# Reading a nanobody interface on a SnoaL-like protein

The target is a SnoaL-like domain-containing protein from Corynebacterium, possibly one domain of it: MTDCQKNPALTSVFRIRDAINSRNLTGLEELFTEDFLDLTDPSGSPRGVEGYMKTLEHFARTLGMHVEEEAIIETPDRIIARVTEHGKGVASIHGEEAAGRPYTIDAVHIFHTRGDLIAAHWGLRNSLDMLVQLGLVEPPRGRK

The starting binder is a nanobody (VHH): EVQLVESGGGLVQAGGSLRLSCVASGITISNSILAWYRQPPGNERDWVATIFGGSTFYADSVKGRFTVSRDNAKNTLYLQMNSLEPEDTATYYCWDYDRQIWGQGTLVTVSS

Modelled complex:
Amino acid sequence: MTDCQKNPALTSVFRIRDAINSRNLTGLEELFTEDFLDLTDPSGSPRGVEGYMKTLEHFARTLGMHVEEEAIIETPDRIIARVTEHGKGVASIHGEEAAGRPYTIDAVHIFHTRGDLIAAHWGLRNSLDMLVQLGLVEPPRGRK
Amino acid sequence: EVQLVESGGGLVQAGGSLRLSCVASGITISNSILAWYRQPPGNERDWVATIFGGSTFYADSVKGRFTVSRDNAKNTLYLQMNSLEPEDTATYYCWDYDRQIWGQGTLVTVSS
């Protein structure tokens, strides 16, 4: 009776989170449709699965990211995840002392779904705030 | 019922401009990934442009010449085509990626 609002791809979204948090992205490509689009970066053409997997590798390995879901909104063809992303930089971004520096930011990810597969992704992250916390960028003027 | 209806095709001289429209019904386009495709005579359907929210994406062959946009109040997707070339001759289709629904198409012929 209550199943009509459930999105069958929700388990796939949780598998992405778990893969990032465990630093193990093996086999994650199977979660996406063949025509998958990452629409997050407006420069150039939309990225496919290969490009999105590179983004997830960056999150897991370079940023040492841990993802916690704060809220999940489901519709039959959408999953919206409001998350906290935190961690410590674990790889050199510029040969800098960023390794070991903590960060915590909010993010929103929108997954377009087709059955139990993910067909598109769009995300918004507070990237400037993260770079400031990592010591890679000066804080905006007027902020201490 | 979800329906996409293209219009605005026709015959235009090389170097000219044309604006295509795609009127949507049964959906709210502000929440959709929408695209334009084109099928040249005797060829496969090729991607032209995509719009989602404020983000727009273009095939290399049309960058700088074509602009995709939408008018949410009219529930309409547009393709502004400038500096048209004979190679742009095709039937143009709008596409709702989320629902996997095509419009009927509108023919654009660019004469040299």

Residues are numbered sequentially along each chain, not by an antibody scheme. Nothing here is measured in a lab: the structures are computed, and each outcome is a model's assessment of the interface.

The site spans the target's strand residues Arg78, Ile110, His112, Arg114, Ala119, Ala120 and Trp122, and its loop residues Asp35, Leu37, Leu39, Asp41, Pro42, Gly44, Ser45 and Pro46.

The nanobody meets it with its three binding loops, CDR1 to CDR3. CDR1 brings Asn31 to target Arg78 and Ile33 to target Leu39 and His112. CDR2 contributes Phe52 and Phe57, while CDR3 contributes Tyr97, Asp98 and Gln100, the last resting against target Arg114. Framework Trp47 lies against target Ser45 and Pro46. Each mutant is compared with its parent, the best design up to that point.

## Asparagine in place of Tyr97

With asparagine in place of Tyr97 in CDR3, the nanobody is predicted to bind more weakly. The tyrosine lies against target Asp35, Leu37 and Ala119, hydrogen bonding to the Asp35 side chain and the backbones of Asp35 and Ala119. Asparagine keeps none of this, offering only a hydrogen bond from its own backbone to target Arg114. It is probably too short to cover the patch, so Tyr97 stays.

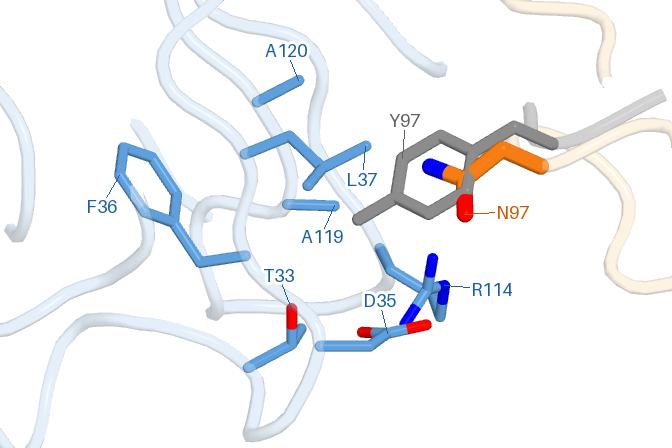
Asparagine in place of Tyr97 near target Asp35, Leu37, Arg114 and Ala119, with the old side chain gray, the new one orange and target residues blue. These views use one predicted model apiece and draw its polar contacts as dashes; the text follows the consensus of the predictions, so the two can differ.

## Aspartate in place of Phe52

Aspartate in place of Phe52 in CDR2 is predicted to impair binding severely. The parent's ring nestles against target Leu39, His112 and Trp122, whereas the model cannot place the mutant with confidence. A small charged group is a plausible misfit on this largely nonpolar surface, because it must shed water and gets little in return.

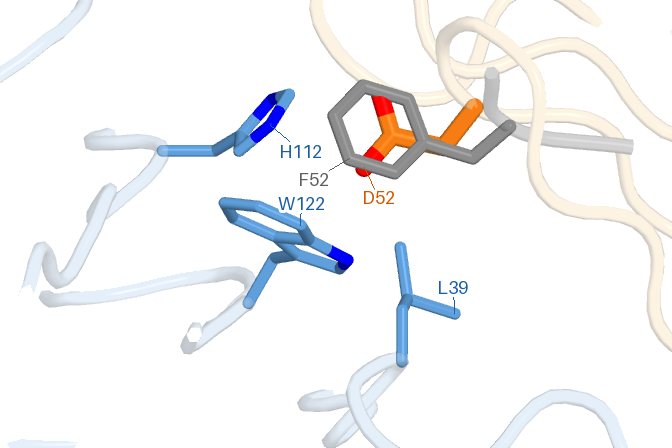
Aspartate in place of Phe52, with target Leu39, His112 and Trp122.

## Valine in place of Phe52, phenylalanine in place of Tyr97

This mutant, with valine in place of Phe52 and phenylalanine in place of Tyr97, comes out behind in the prediction. Valine still reaches target Leu39 but not His112 or Trp122. Phe97 keeps the ring's contacts with target Asp35, Leu37 and Ala119, loses the tyrosine's hydrogen bonds and gains a backbone bond to Arg114. Either substitution could be responsible, and neither is kept.

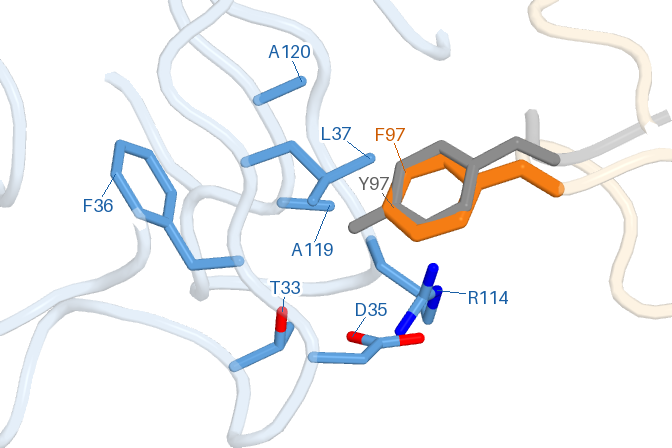
Phenylalanine in place of Tyr97, with target Asp35, Leu37, Arg114 and Ala119.

## Aspartate in place of Ser32

Aspartate in place of Ser32 in CDR1 is predicted to improve binding. Serine only grazes target Arg78, while aspartate forms a salt bridge with it. That arginine already pairs with the nanobody's Asp98, but its broad, positively charged tip can serve more than one partner, which likely explains the gain. The Asp32 mutant becomes the parent.

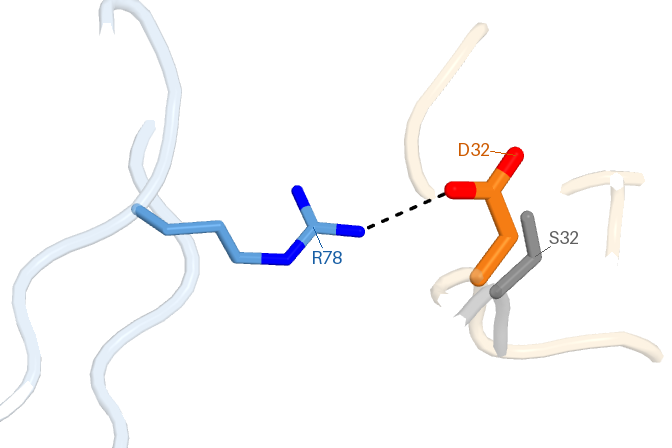
Aspartate in place of Ser32, with target Arg78.

## Tryptophan in place of Tyr97

The nanobody is much less likely to bind, by the model, with tryptophan in place of Tyr97. The larger ring still touches target Asp35 and Leu37, but contact with Ala119 disappears along with the tyrosine's hydrogen bonds. Being aromatic is evidently not enough, and the double ring may be too bulky to settle here.

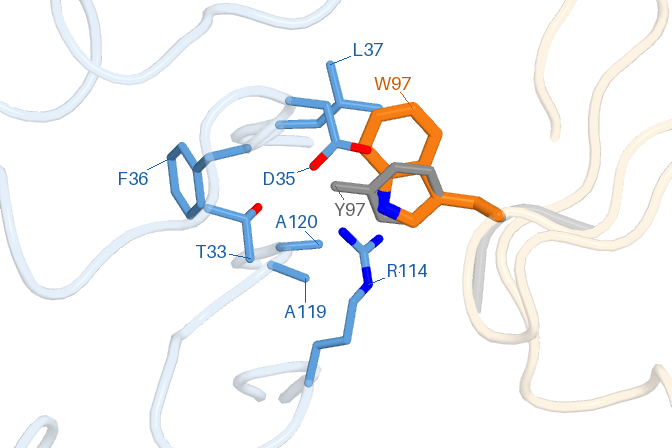
Tryptophan in place of Tyr97, with target Asp35, Leu37, Arg114 and Ala119.

## Tyrosine in place of Phe57, serine in place of Tyr97

Together, tyrosine in place of Phe57 and serine in place of Tyr97 are expected to hurt badly. In CDR2, Tyr57 stays against target Leu39, Pro42 and Pro46, losing touch with Asp41 but hydrogen bonding to the Leu39 backbone. Ser97, like asparagine earlier, retains only a backbone bond to target Arg114. The missing ring at 97 is the likelier cause, though the pair cannot settle that.

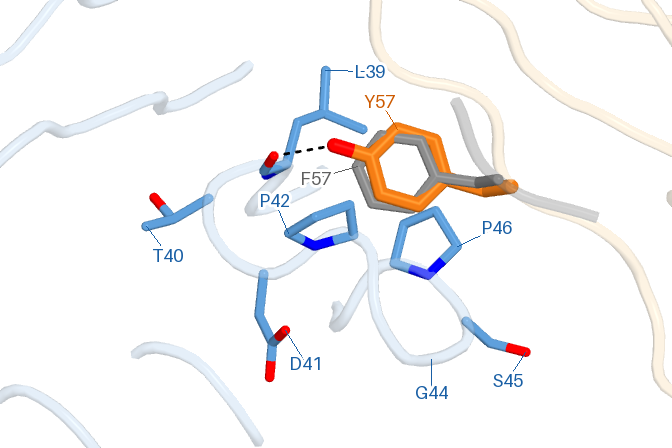
Tyrosine in place of Phe57, with target Leu39, Asp41, Pro42 and Pro46.

## Threonine in place of Asp32, glutamate in place of Asp98

Threonine in place of Asp32, combined with glutamate in place of Asp98, falls far behind in the prediction. In the parent, both aspartates form salt bridges with target Arg78, and Asp98 also touches and hydrogen bonds to target His112. The mutant yields no reliable bound arrangement. Removing one charge while lengthening the other side chain may upset the pairing with Arg78, but their separate effects are unknown here.

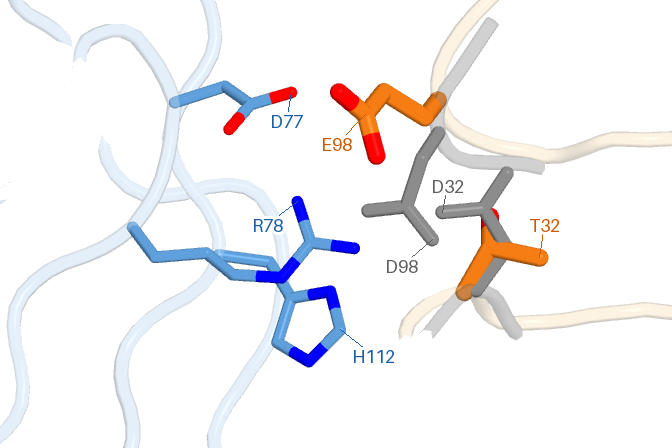
Glutamate in place of Asp98 and threonine in place of Asp32, laid onto the parent's pose, with target Asp77, Arg78 and His112.

## Glycine in place of Asn31, phenylalanine in place of Tyr97

With glycine in place of Asn31 and phenylalanine in place of Tyr97, the mutant is predicted to bind more tightly. Position 31 hydrogen bonds to target Arg78 through its backbone, so glycine preserves that link. Phe97 still covers target Asp35, Leu37 and Ala119, without the tyrosine's hydrogen bonds, which therefore seem dispensable.

These contacts do not explain the gain. Glycine might let CDR1 bend more comfortably, but neither substitution can be credited alone. Both pass into the new parent, alongside Asp32.

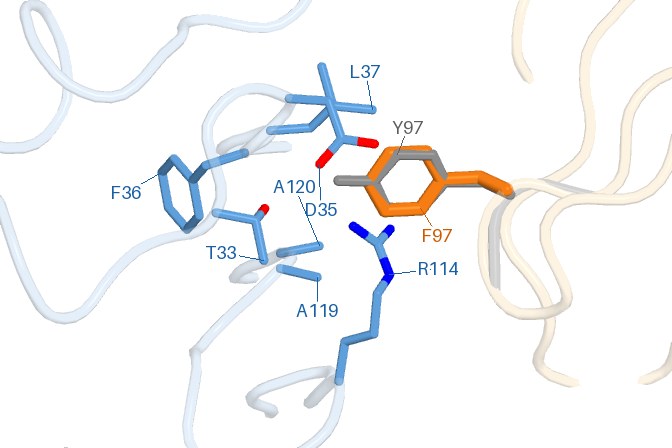
Phenylalanine in place of Tyr97, with target Asp35, Leu37, Arg114 and Ala119.

## Aspartate in place of Phe57

Aspartate in place of Phe57 is predicted to weaken binding sharply. The ring rests on target Leu39, Pro42 and Pro46, while aspartate merely brushes Ser45 and Pro46. The nanobody's Trp47 also loses its hold on target Ser45 and Pro46. Elsewhere, its Arg99 gains a salt bridge with target Asp77, and the Phe97 backbone bonds to target Arg114. These additions apparently cannot make up for uncovering the proline-rich loop.

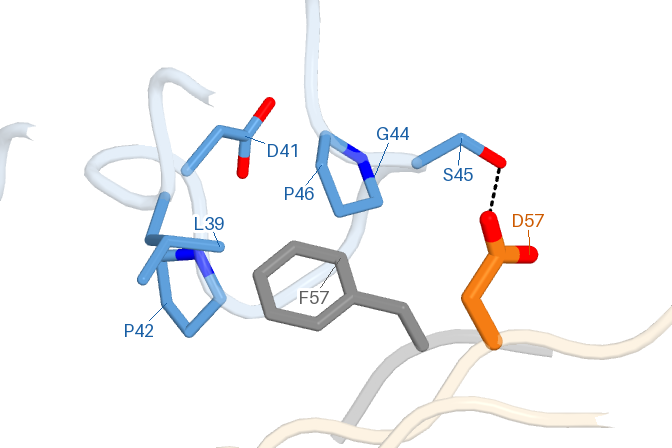
Aspartate in place of Phe57, with target Leu39, Pro42, Ser45 and Pro46.

## Glutamate in place of Tyr58

Glutamate in place of Tyr58 in CDR2 leaves predicted binding about the same. Tyrosine only skims target Gly44, and glutamate finds no lasting partner. Unlike its neighbor at 57, this side chain seems to sit outside the working interface. The parent keeps Tyr58.

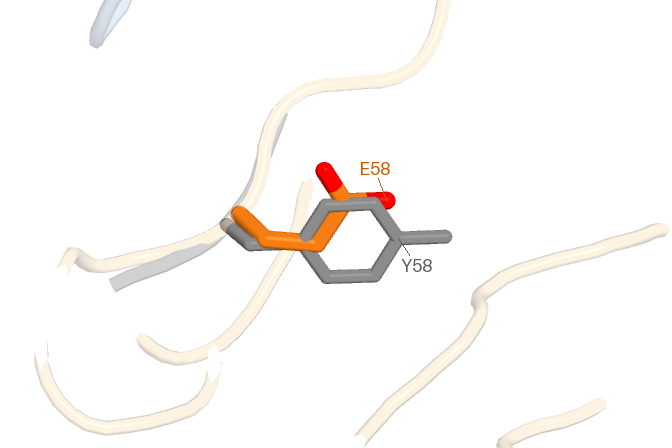
Glutamate in place of Tyr58, with no target residue close enough to be drawn.

## Isoleucine in place of Phe52, histidine in place of Asp98

A mutant with isoleucine in place of Phe52 and histidine in place of Asp98 is far less likely to bind, by the model. No dependable complex emerges, so only the parent's contacts can guide us. Isoleucine removes the ring facing target Leu39, His112 and Trp122, and histidine removes a negative charge that pairs with target Arg78 and bonds to His112. Either loss might suffice.

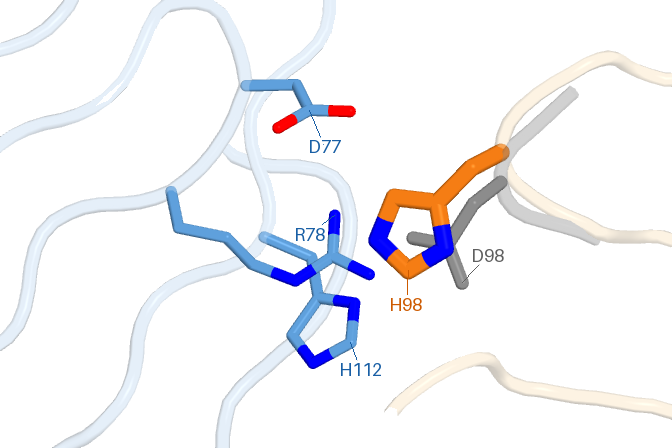
Histidine in place of Asp98, laid onto the parent's pose, with target Asp77, Arg78 and His112.

## Glutamate in place of Asp98

On its own, glutamate in place of Asp98 is predicted to impair binding greatly. Yet it keeps both the salt bridge with target Arg78 and the hydrogen bond to target His112, so the contacts do not account for the result. Perhaps the extra methylene group strains the geometry. A substitution that preserves charge can still be costly in a prediction.

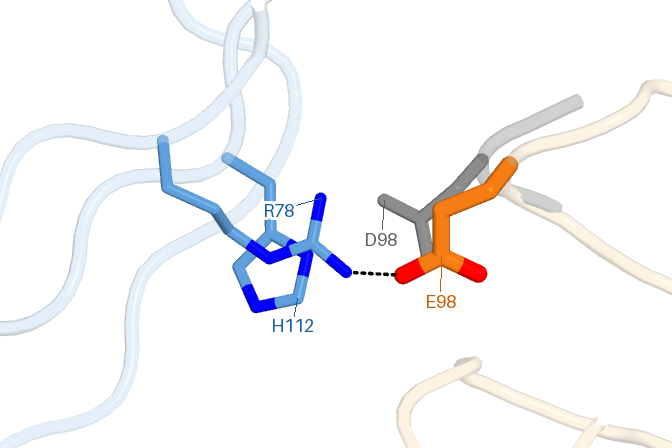
Glutamate in place of Asp98, with target Arg78 and His112.

## Alanine in place of Phe52

Alanine in place of Phe52 is expected to hurt a great deal. Like valine, it touches target Leu39 but falls short of His112 and Trp122. Since this substitution comes alone and adds no charge, it suggests that the ring's reach across the patch is what matters.

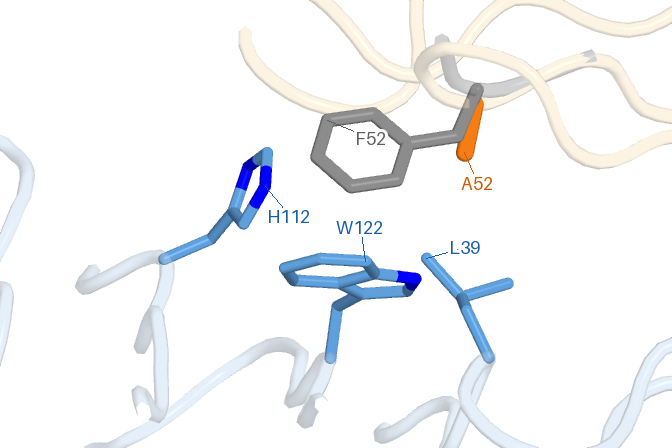
Alanine in place of Phe52, with target Leu39, His112 and Trp122.

## Histidine in place of Phe97

The prediction hardly moves with histidine in place of Phe97. Its ring still lies against target Asp35 and Leu37, and it trades nonpolar contact with Ala119 for a hydrogen bond to that residue's backbone. The His97 backbone also bonds to target Arg114, and the nanobody's Gln100 gains a bond to target Asp35. A single ring seems to suit this spot even when polar, but with no clear advantage, Phe97 stays.

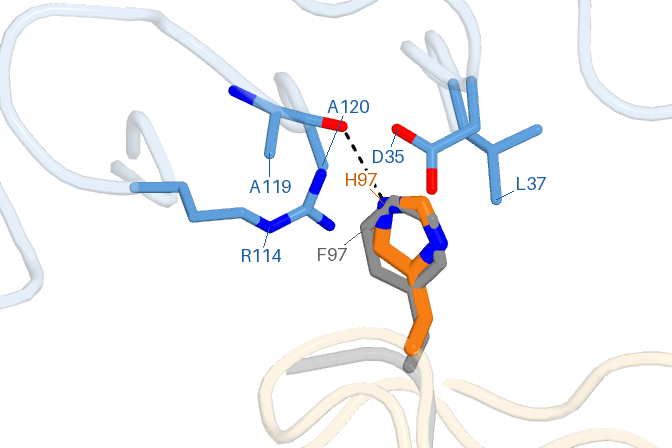
Histidine in place of Phe97, with target Asp35, Leu37, Arg114 and Ala119.

## Tyrosine in place of Phe57 and of Phe97

Putting tyrosine in place of both Phe57 and Phe97 gives a mutant predicted to bind more weakly. Tyr57 keeps the contacts with target Leu39, Pro42 and Pro46, adds Ser45 and bonds to the Leu39 backbone. Tyr97 recovers its hydrogen bonds to target Asp35 and Ala119. The added contacts leave the setback unexplained, although a hydroxyl must give up bonds to water to make new ones. Neither position can be blamed alone, and both phenylalanines stay.

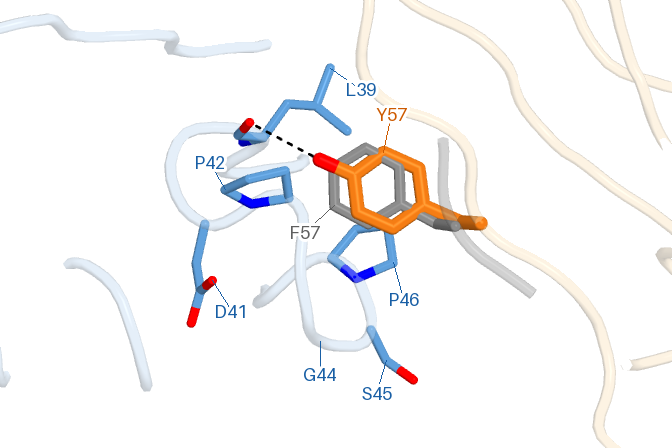
Tyrosine in place of Phe57, with target Leu39, Pro42, Ser45 and Pro46.

## Arginine in place of Tyr58

Arginine in place of Tyr58 makes no real difference to predicted binding. The faint touch on target Gly44 goes, and nothing stable replaces it. Tolerance of either charge supports the view that position 58 contributes little, and the parent is unchanged.

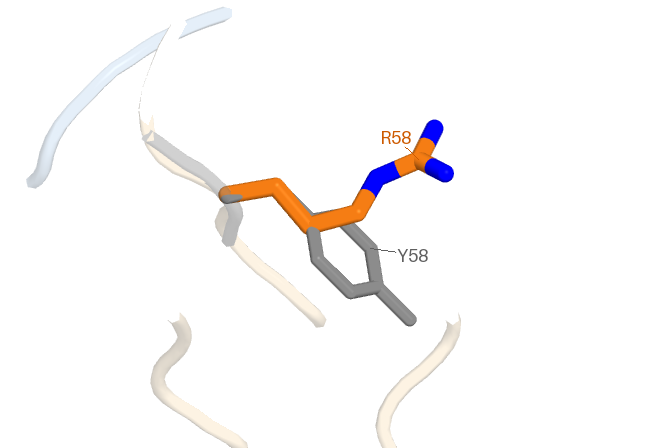
Arginine in place of Tyr58, with no target residue close enough to be drawn.

## Tyrosine in place of Phe52

With tyrosine in place of Phe52, the mutant comes out ahead in the prediction. The ring keeps its contacts with target Leu39, His112 and Trp122, and the residue now hydrogen bonds to His112. The gain probably comes from adding a polar partner for the histidine without sacrificing aromatic coverage. Tyr52 is carried forward.

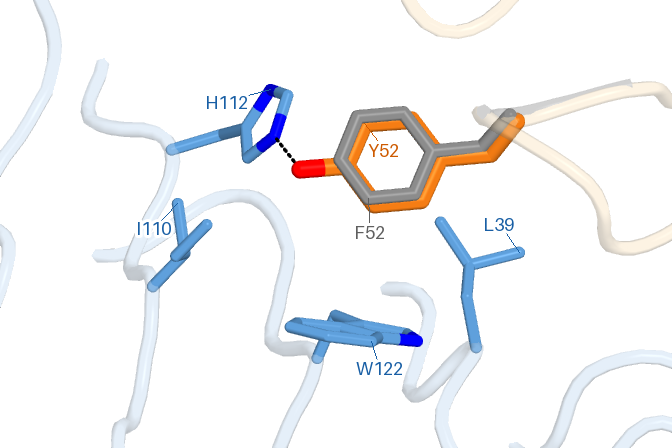
Tyrosine in place of Phe52, with target Leu39, Ile110, His112 and Trp122.

## The resulting design

The best design overall carries Gly31, Asp32, Tyr52 and Phe97: EVQLVESGGGLVQAGGSLRLSCVASGITISGDILAWYRQPPGNERDWVATIYGGSTFYADSVKGRFTVSRDNAKNTLYLQMNSLEPEDTATYYCWDFDRQIWGQGTLVTVSS

It is predicted to bind much more tightly than the starting nanobody, and the model is confident in its interface.

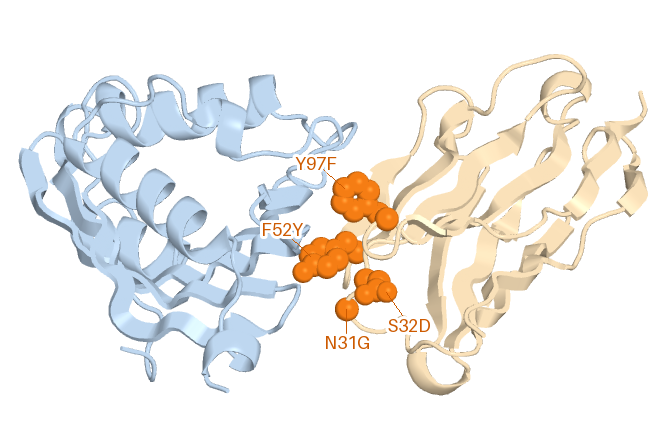
The whole final complex, with the target pale blue, the nanobody pale orange and the side chains that differ from the start as orange spheres.

## What this target wants from a binder

The predictions favor aromatic rings on three patches. At nanobody position 52, a ring should span target Leu39, His112 and Trp122, with tyrosine preferred. At 57, phenylalanine covers target Leu39, Pro42 and Pro46. At 97, phenylalanine or histidine suits the surface around target Asp35, Leu37 and Ala119. Tyrosine is workable there, though its hydrogen bonds appear unnecessary.

Around target Arg78, the model favors aspartates at nanobody positions 32 and 98, the latter also bonding to target His112. Position 31 acts through its backbone and accepts glycine. The nanobody's Ile33, Trp47 and Gln100 complete the interface but are untested, while position 58 tolerates either charge.

The predictions argue against small side chains at 52 or 97, aspartate at 52 or 57, tryptophan at 97 and even glutamate at 98. They also warn against choosing a substitution for its extra hydrogen bonds alone, since size and fit appear to matter at least as much.